Mutating a 69-residue minibinder against the TetD protein

The target was the transposon Tn10 TetD protein from Burkholderiales.

Target sequence: MPDLLPLPPCATAALGLPPAIARALTHIGLNLGQPLQLEELAAVAGLSIWRFSTVFRHAMGTSPHRYVCARRVERAEKLLRQGMSVARVASETGFYDQSHFSRHFKNALGLTPGRYRAINSHDSPEPQASDSQAFATRFSA

Starting binder sequence: MTKEEIRELASIMWDITEYDSEYAGRPPKSKSEFRSYAAEKMKDDNGELQISEEDADAIIEVAWEEGAQ

A model of the two together, with the target as the first chain:
């Protein structure tokens, strides 16, 4: 690839991120929906797994695993807005365990994927009447 | 190397272990297996440790105790 894309130069290089880490971040962003092995990220950065993980934590303030999960949650957010079921979203964003997905999602956004989907997803045509009755029943019980 | 630095590096070692086995979730089954695994992960691109063997062993010990629990 031609020196790849223009790196996000004002964000990473100007802030003193090592170029190796900037490459890894770009690679993560382009491949969120696919398996991303730590060995692959380290190779893109040109570092051993040990050095990559150490330098990444130092430069980013978080581990590679936490960073990838956070970026996958961002992608999952968009899919939930489109009305995709929680189970499918977890599967399509690389999360194997739906419980693990839900925990990371809630930690990042403050609500469960199911609630996020219900509030922000595809438009229930007329939720006012039915939803109001359901809510009233729940509060009365 | 300070004790605080050893603990931070031990935390990084455990993160590597968990990520390297993402969905398998398989921690090393024994301390001996973990030690061999961790020692290989600490080597640089030339296959050499950047730190003393004593410091590496301390990192491995802390990582096993804190991450394998």
């Amino acid at each position: 690839m031609p020196d790849l894309l223009p790196l996000p130069p004002c964000a990473t290089a100007a802030l003193g991120l090592p170029p190796a880490i900037a490459r890894a971040l770009t690679h993560i962003g382009l491949n969120l929906g696919q398996p991303l092995q730590l060995e692959e990220l380290a190779a893109v950065a040109g570092l051993s797994i040990w050095r990559f993980s150490t330098v990444f934590r130092h430069a980013m303030g978080t581990s590679p695993h936490r960073y990838v999960c956070a970026r996958r949650v961002e992608r999952a957010e968009k899919l939930l807005r489109q009305g995709m079921s929680v189970a499918r979203v977890a599967s399509e964003t690389g999360f194997y365990d739906q419980s693990h997905f839900s925990r990371h999602f809630k930690n990042a956004l403050g609500l469960t994927p199911g609630r996020y989907r219900a509030i922000n997803s595809h438009d229930s045509p007329e939720p006012q009447a039915s939803d109001s009755q359901a809510f009233a029943t729940r509060f009365s019980a | 190397m300070t004790k605080e630095e050893i603990r931070e590096l031990a935390s990084i070692m455990w993160d590597i272990t968990e990520y390297d086995s993402e969905y398998a979730g398989r921690p090393p089954k024994s301390k001996s297996e973990f030690r061999s695994y961790a020692a290989e992960k600490m080597k640089d691109d030339n296959g050499e440790l950047q730190i003393s063997e004593e410091d590496a062993d301390a990192i491995i010990e802390v990582a096993w105790e804190e991450g394998a629990q």

All structures and binding effects described here were computed, and none was observed in an experiment.

Step 1. The binder was mutated from D to E at position 15, in its first helix, and the variant scored about level with the starting design. D15 had formed a salt bridge with target R57 and rested against target S63, and E15 did the same. The extra methylene kept the negative charge within reach of the arginine but found no new partner, which probably explains the tie. The starting design remained the running best.

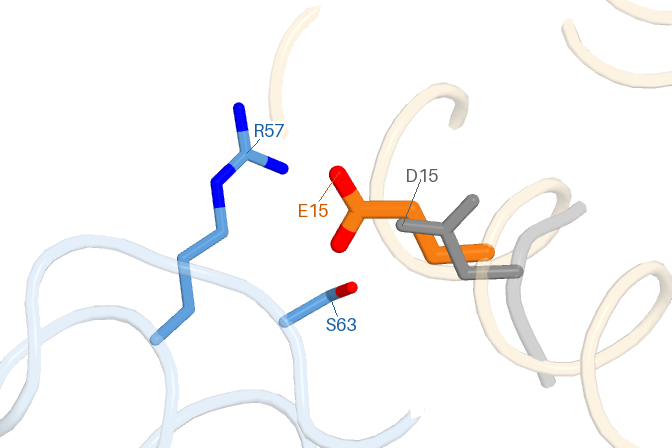
D to E at binder position 15 beside target R57 and S63, with the old side chain in gray, the new one in orange and target residues in blue. Here and below, any dashes link polar atoms that lie close in one sampled model; the text goes by what most predictions agree on, which may be fewer bonds.

Step 2. Two mutations were made together, L to Y at position 9 in the first helix and K to E at position 41 in the second. The pair came out behind in the prediction. Binder L9 had lain against target W50, while K41 had only grazed target I49 and W50. The variant could not be placed on the target with confidence, so its contacts were unknown. A bulky ring beside the tryptophan or the reversal of charge could have been responsible, and neither mutation was kept.

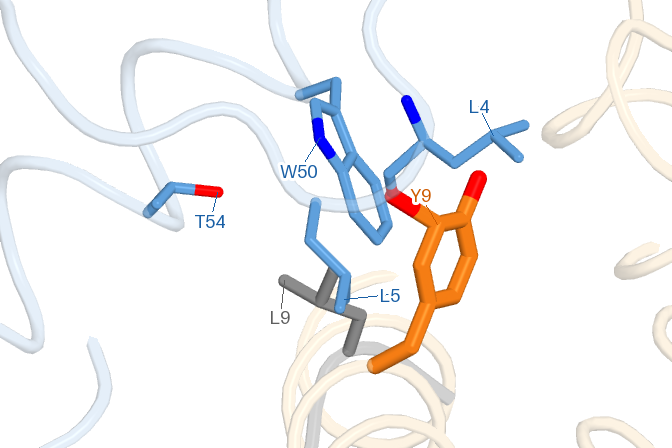
L to Y at binder position 9, shown with target L4, L5, W50 and T54.

Step 3. Changing I to L at position 12, in the first helix, gave a design that scored above the running best. I12 had sat against S53, T54 and R57 on a target helix. L12 kept these neighbors and also reached target W50 and S63. Leucine is as hydrophobic as isoleucine but branches farther from the backbone, which may have let it spread better over this surface. Elsewhere, binder E22 gained hydrogen bonds to target H65 and H104, and binder I16 lost touch with target I49, so a small resettling of the interface may also have contributed. L12 was carried forward.

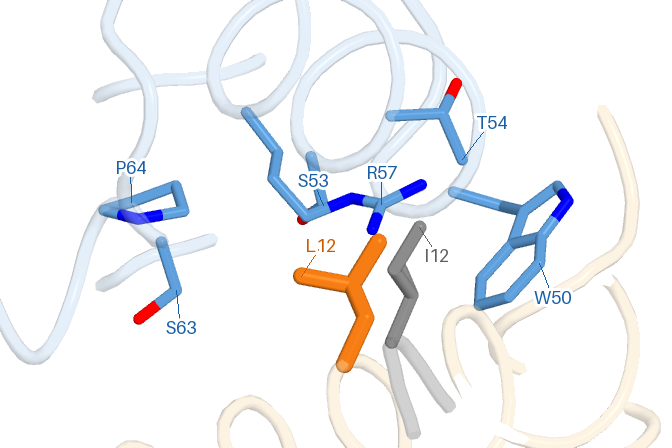
I to L at binder position 12, among target W50, S53, T54, R57, S63 and P64.

Step 4. With K to T at position 41, the prediction was essentially unchanged. In the running best, K41 leaned on target I49, whereas the shorter T41 only brushed I49 and target W50. Giving up that contact and the positive charge cost nothing evident, suggesting that the lysine contributed little to the predicted binding. K41 was retained.

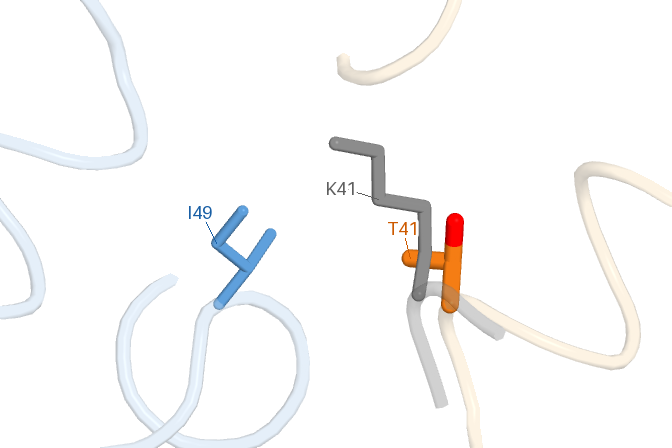
K to T at binder position 41, next to target I49.

Step 5. The mutation I to R at position 59, in the third helix, fell far behind the running best in the prediction. I59 had made a hydrophobic contact with target W50, and the arginine variant had no reliable binding pose. A long, charged side chain may have been hard to accommodate beside the indole ring, or it may have disturbed the packing of the binder's own helices. The mutation was dropped.

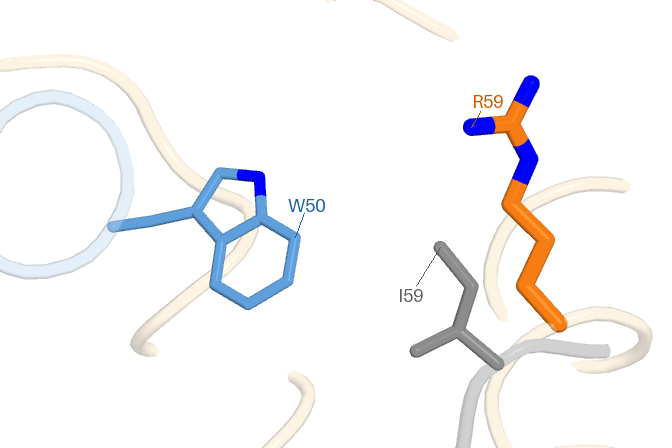
I to R at binder position 59 near target W50, with the variant laid onto the earlier design's pose.

Step 6. Position 41 was changed from K to Y, and the result scored far below the running best. The lysine had touched target I49, but with tyrosine the placement of the binder was too uncertain to assign contacts. Since the smaller threonine had been tolerated, a plausible reading was that the site lacked room for a rigid aromatic ring. The lysine stayed.

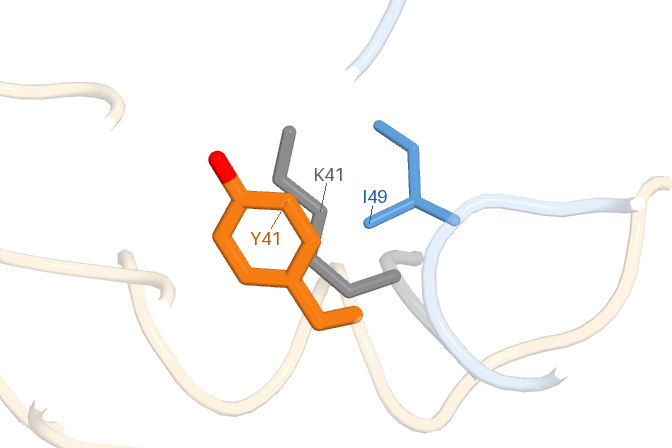
K to Y at binder position 41, shown with target I49.

Step 7. A change from M to L at position 13, in the first helix, came out ahead in the prediction. Both side chains lay against target W50, and the only other difference was that binder L12 no longer touched that tryptophan. The contacts therefore did not explain the gain. Leucine is less flexible than methionine and may have offered a more settled hydrophobic surface of similar size. The running best now carried L12 and L13.

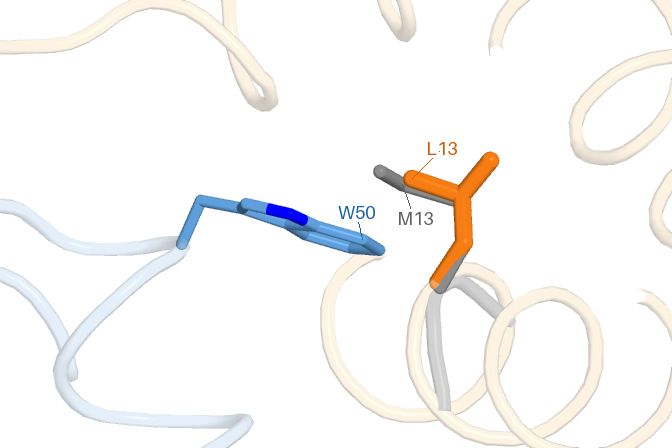
M to L at binder position 13, beside target W50.

Step 8. L to F at position 13 was combined with E to L at position 22, both in the first helix, and the variant scored far below the running best. L13 had rested on target W50, and E22 had lain against target H65 and H100 and hydrogen bonded to both. No dependable pose emerged for the variant. Leucine cannot make those hydrogen bonds, and phenylalanine needs more space than leucine, so either mutation offered an explanation. This step could not separate them, and both were discarded.

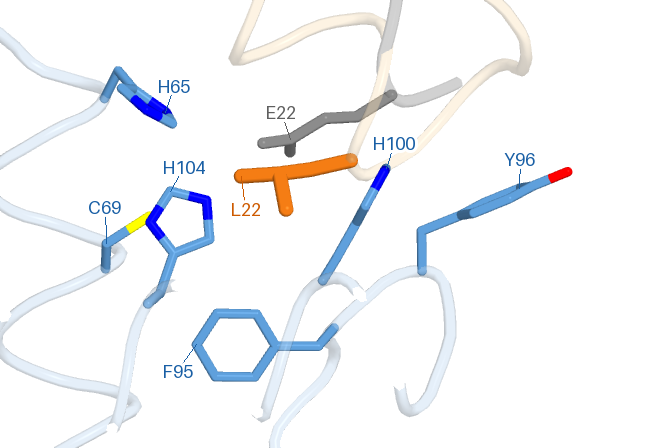
E to L at binder position 22, with target H65, C69, F95, Y96, H100 and H104.

Step 9. The next variant had L to Q at position 13 and I to V at position 51, in the loop after the second helix. It came out far behind in the prediction. Q13 lost the contact that L13 had made with target W50. Meanwhile V51 touched W50, although I51 had had no consistent target partner. Binder L12 and Q50 also gained contact with W50, and binder K41 with target I49. These additions did not rescue the design. Replacing a hydrophobic neighbor of the tryptophan with a polar amide seemed the likelier cause, though it was not tested alone. Neither mutation was carried forward.

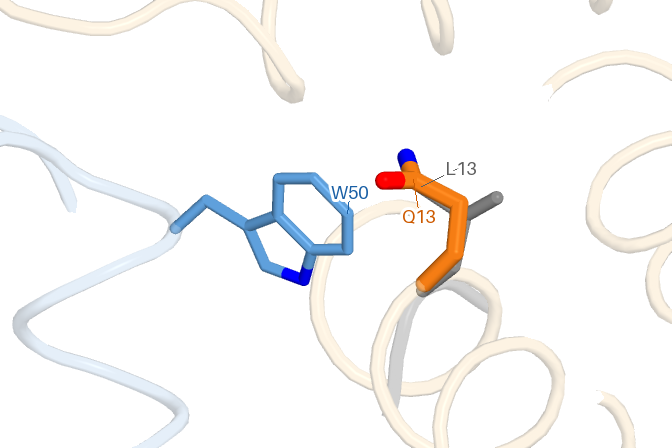
L to Q at binder position 13, shown with target W50.

Step 10. D to Q at position 45, in the same loop, scored neither clearly above nor below the running best. D45 had just grazed target S48, and the longer, uncharged Q45 settled against it. At the same time, a hydrogen bond involving the backbone between binder E8 and target R57 disappeared. The changes may have offset each other, or both may have been too peripheral to matter. The running best was unchanged.

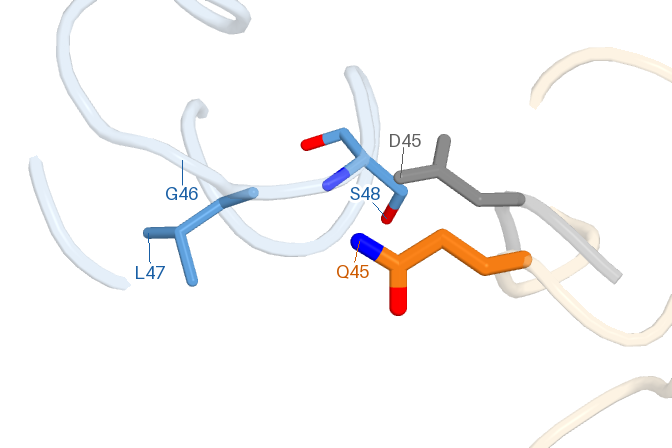
D to Q at binder position 45, near target G46, L47 and S48.

Step 11. Two loop mutations, D to E at position 45 and I to E at position 51, together came out ahead in the prediction. E45 had no lasting contact with the target, giving up the faint touch of D45 on target S48. Where I51 had not engaged the target consistently, E51 lay against target W50 and hydrogen bonded to it. Binder L12 also regained its contact with W50. Glutamate suits a tryptophan because its methylenes can rest on the ring while its carboxylate accepts a hydrogen bond from the indole NH. The contacts pointed toward position 51, but the gain belonged to the pair, and both mutations entered the running best.

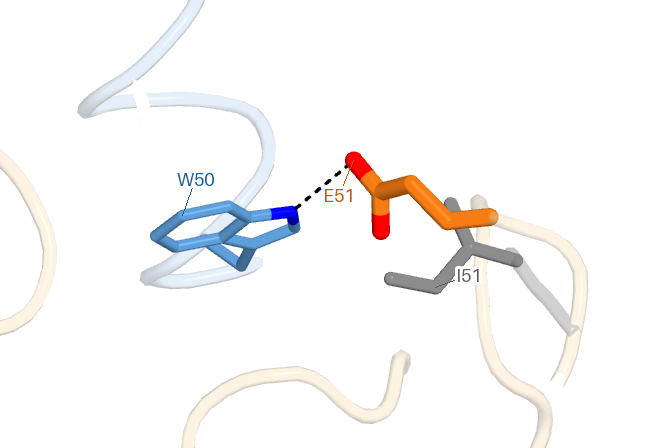
I to E at binder position 51, beside target W50.

Step 12. Mutating Y to N at position 19, in the first helix, put the design far behind in the prediction. Y19 had nestled among target L36, L38, P64 and H65 and hydrogen bonded to the backbone of L36. N19 hydrogen bonded to the backbone of L38 instead and touched only L38 and H65. A substitute hydrogen bond apparently could not make up for the ring that had filled this largely hydrophobic site. Binder D15 gained contact with target R66, while target E39 lost both its salt bridge with binder K41 and its like-charge approach to binder D20. Y19 was kept.

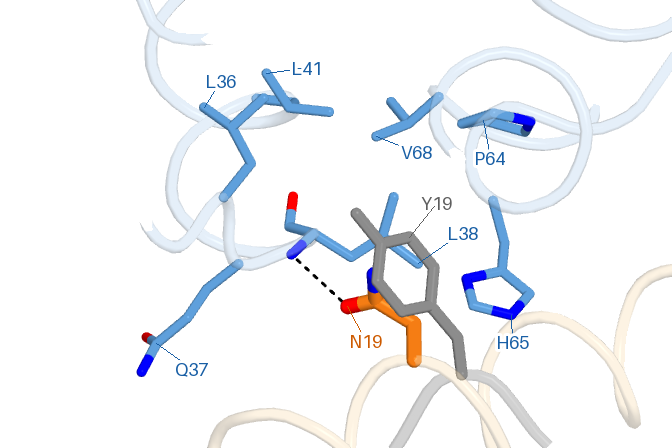
Y to N at binder position 19, surrounded by target L36, Q37, L38, L41, P64, H65 and V68.

Step 13. L to F at position 13, this time alone, scored far below the running best. F13 still lay against target W50, as L13 had, and the only contacts lost were those of binder D20 and K41 with target E39. That gave little account of so large a drop. The ring may have been too bulky for a space that suited leucine and had accepted methionine. The result also meant that the outcome of step 8 could not be pinned on the loss of E22. L13 remained in place.

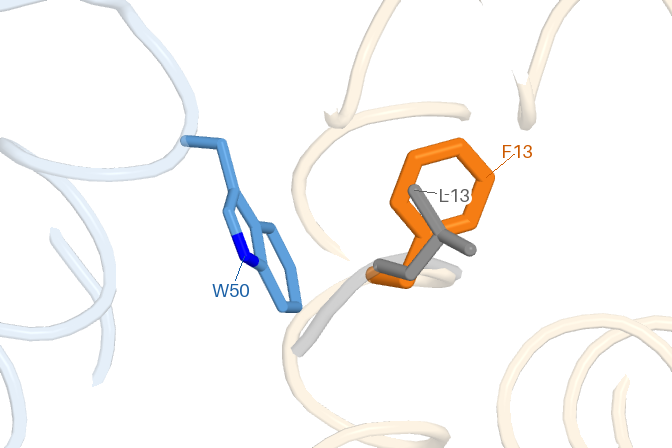
L to F at binder position 13, next to target W50.

Step 14. For E to V at position 8, in the first helix, the prediction was a tie with the running best. E8 had made only glancing contact with target R57, and V8 sat more fully against it, exchanging a negative charge for a small nonpolar contact. The contacts of binder D20 and K41 with target E39 vanished here too, without a penalty, so their loss was unlikely to explain the drops in steps 12 and 13. The mutation was not adopted.

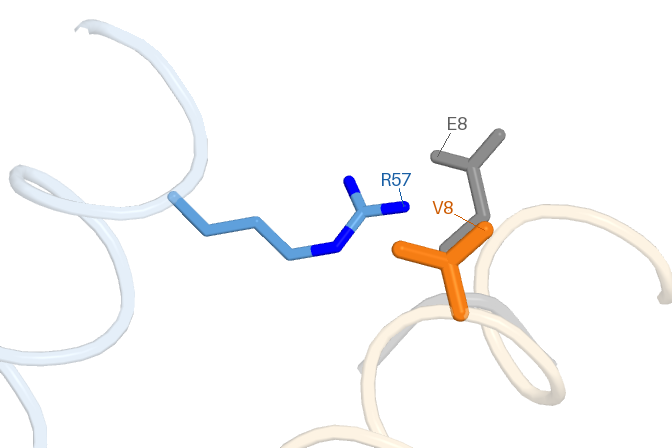
E to V at binder position 8, beside target R57.

Step 15. The variant with E to S at position 51 scored below the running best. E51 had both touched and hydrogen bonded to target W50, whereas S51 had no stable contact with the target. Serine can form hydrogen bonds but was probably too short to reach the indole. Binder E45 moved against target S48, binder E22 lost its hydrogen bond to target H104, and the contacts with target E39 were again absent. Because E45 was present in both designs, the comparison supported a contribution from E51 itself, and the glutamate was retained.

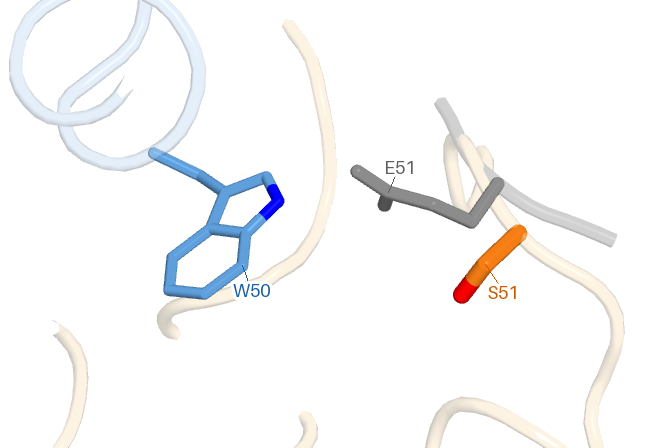
E to S at binder position 51, shown with target W50.

Step 16. L to V at position 9 came out far behind in the prediction. V9 still touched target W50, as L9 had, but binder L12 lost its contact with that residue, and the contacts with target E39 dropped away. Similar losses had been harmless in steps 7 and 14, so the contacts explained little. Valine is shorter than leucine and less favorable in a helix, and it may have loosened the packing around the tryptophan. The running best kept L9.

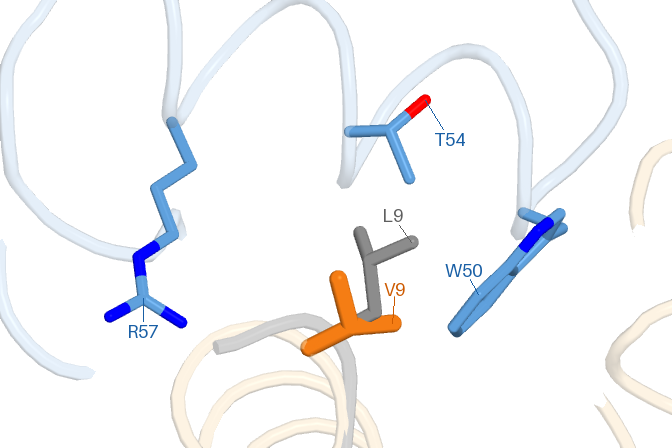
L to V at binder position 9, with target W50, T54 and R57.

Step 17. L to R at position 9 and Y to R at position 19 were introduced together, and the variant scored far below the running best. L9 had covered part of target W50, and Y19 had occupied the site formed by target L36, L38, P64 and H65. With the arginines, no trustworthy arrangement of the complex was found. Each mutation placed a positive charge at a largely nonpolar contact, close to a target surface already bearing arginines. Their separate effects could not be resolved, and neither was kept.

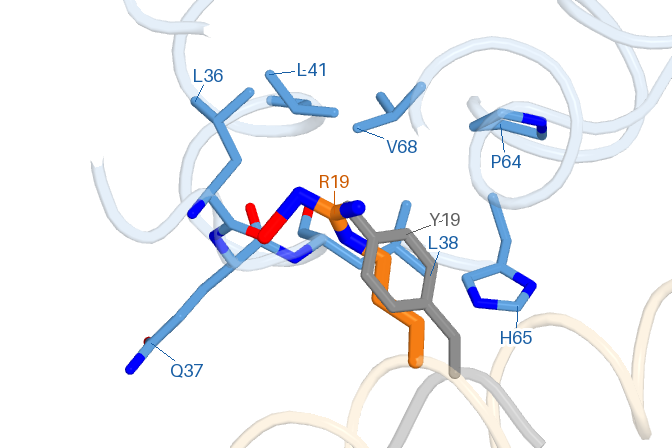
Y to R at binder position 19, among target L36, Q37, L38, L41, P64, H65 and V68.

Step 18. After I to F at position 16, in the first helix, the design trailed far behind in the prediction. F16 touched the same target residues as I16, namely L38, I49, W50 and S53, and the differences lay elsewhere. Binder Y19 lost contact with target L38, binder E22 lost its hydrogen bond to target H65, and binder Y23 left target P35, while binder D15 gained contact with target R66. The pattern suggested that the larger ring shifted the helix and unseated residues farther along it. I16 was retained.

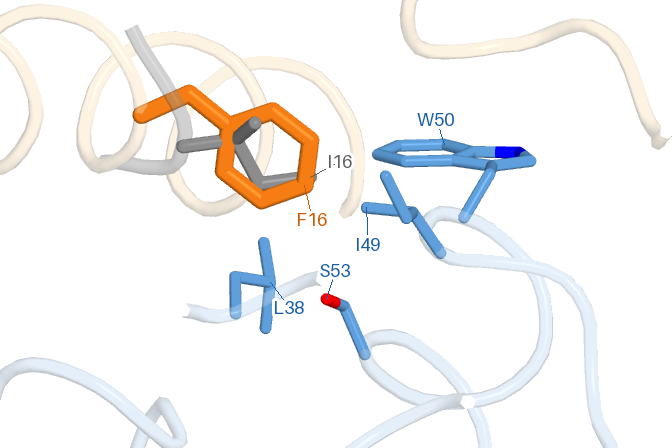
I to F at binder position 16, with target L38, I49, W50 and S53.

Step 19. L to N at position 12 was paired with E to Q at position 18, both in the first helix. The variant scored far below the running best. N12 kept target S53 and R57 but lost the contacts of L12 with target W50, T54 and S63. Q18, like E18, only skimmed target H65, and binder Y23 came away from target P35 and Q37. The loss of hydrophobic surface at position 12 was the more plausible cause, although an effect of removing the charge at position 18 could not be excluded. Both mutations were discarded.

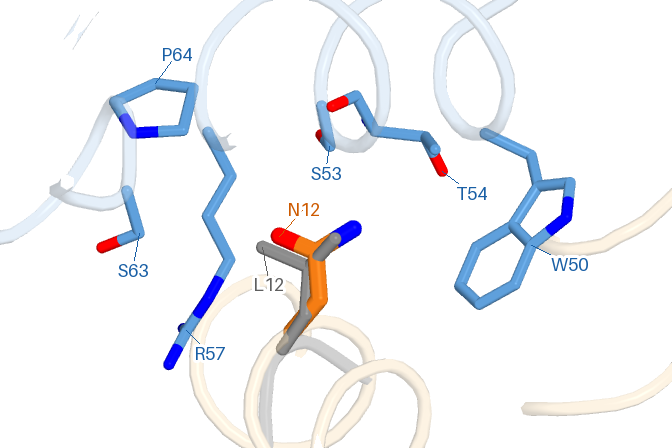
L to N at binder position 12, shown with target W50, S53, T54, R57, S63 and P64.

The best design overall was the one from step 11, carrying I to L at position 12, M to L at position 13, D to E at position 45 and I to E at position 51. It came out far ahead of the starting design in the prediction, and its interface was modelled with confidence.

Final binder sequence: MTKEEIRELASLLWDITEYDSEYAGRPPKSKSEFRSYAAEKMKDENGELQESEEDADAIIEVAWEEGAQ

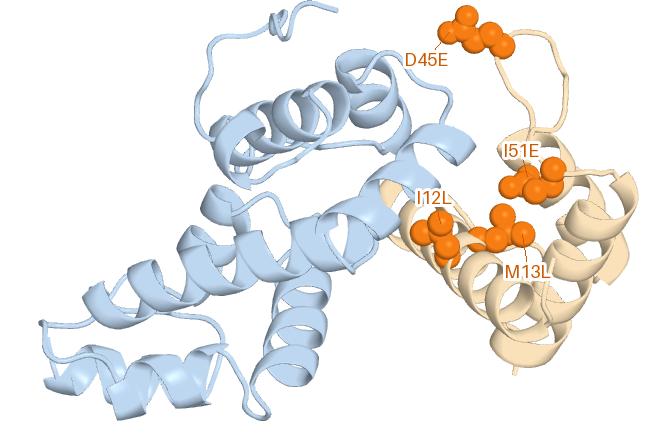
The whole final complex, with the target in pale blue, the binder in pale orange and the side chains that differ from the start as orange spheres.

Taken together, the predictions favored a binder that enclosed target W50 with medium-sized aliphatic side chains. Leucines at binder positions 9, 12 and 13 and isoleucine at 16 supplied these from the first helix, supported by binder M42, Q50 and E51. Fit appeared to matter as much as hydrophobicity, since valine at 9 and phenylalanine at 13 or 16 kept their own contacts yet scored far lower. At position 51, glutamate, long enough to hydrogen bond to the tryptophan, was preferred to serine.

Farther along the first helix, the predictions favored tyrosine at binder position 19, with its ring among target L36, L38, P64 and H65 and a hydrogen bond to the L36 backbone, while binder Y23 covered target P35 and Q37. Acidic residues served the polar margin. In the final model, binder D15 hydrogen bonded to target S63 and formed a salt bridge with R66, and binder E22 engaged target H65, H100, R103 and H104, although neither charge was removed on its own. Binder positions 8, 41 and 45 tolerated modest changes. The predictions argued against an aromatic ring at 13, 16 or 41, a short polar residue at 19 and arginine at 59. Less directly, because the evidence came from paired mutations, they also argued against polar or charged replacements for the leucines around target W50.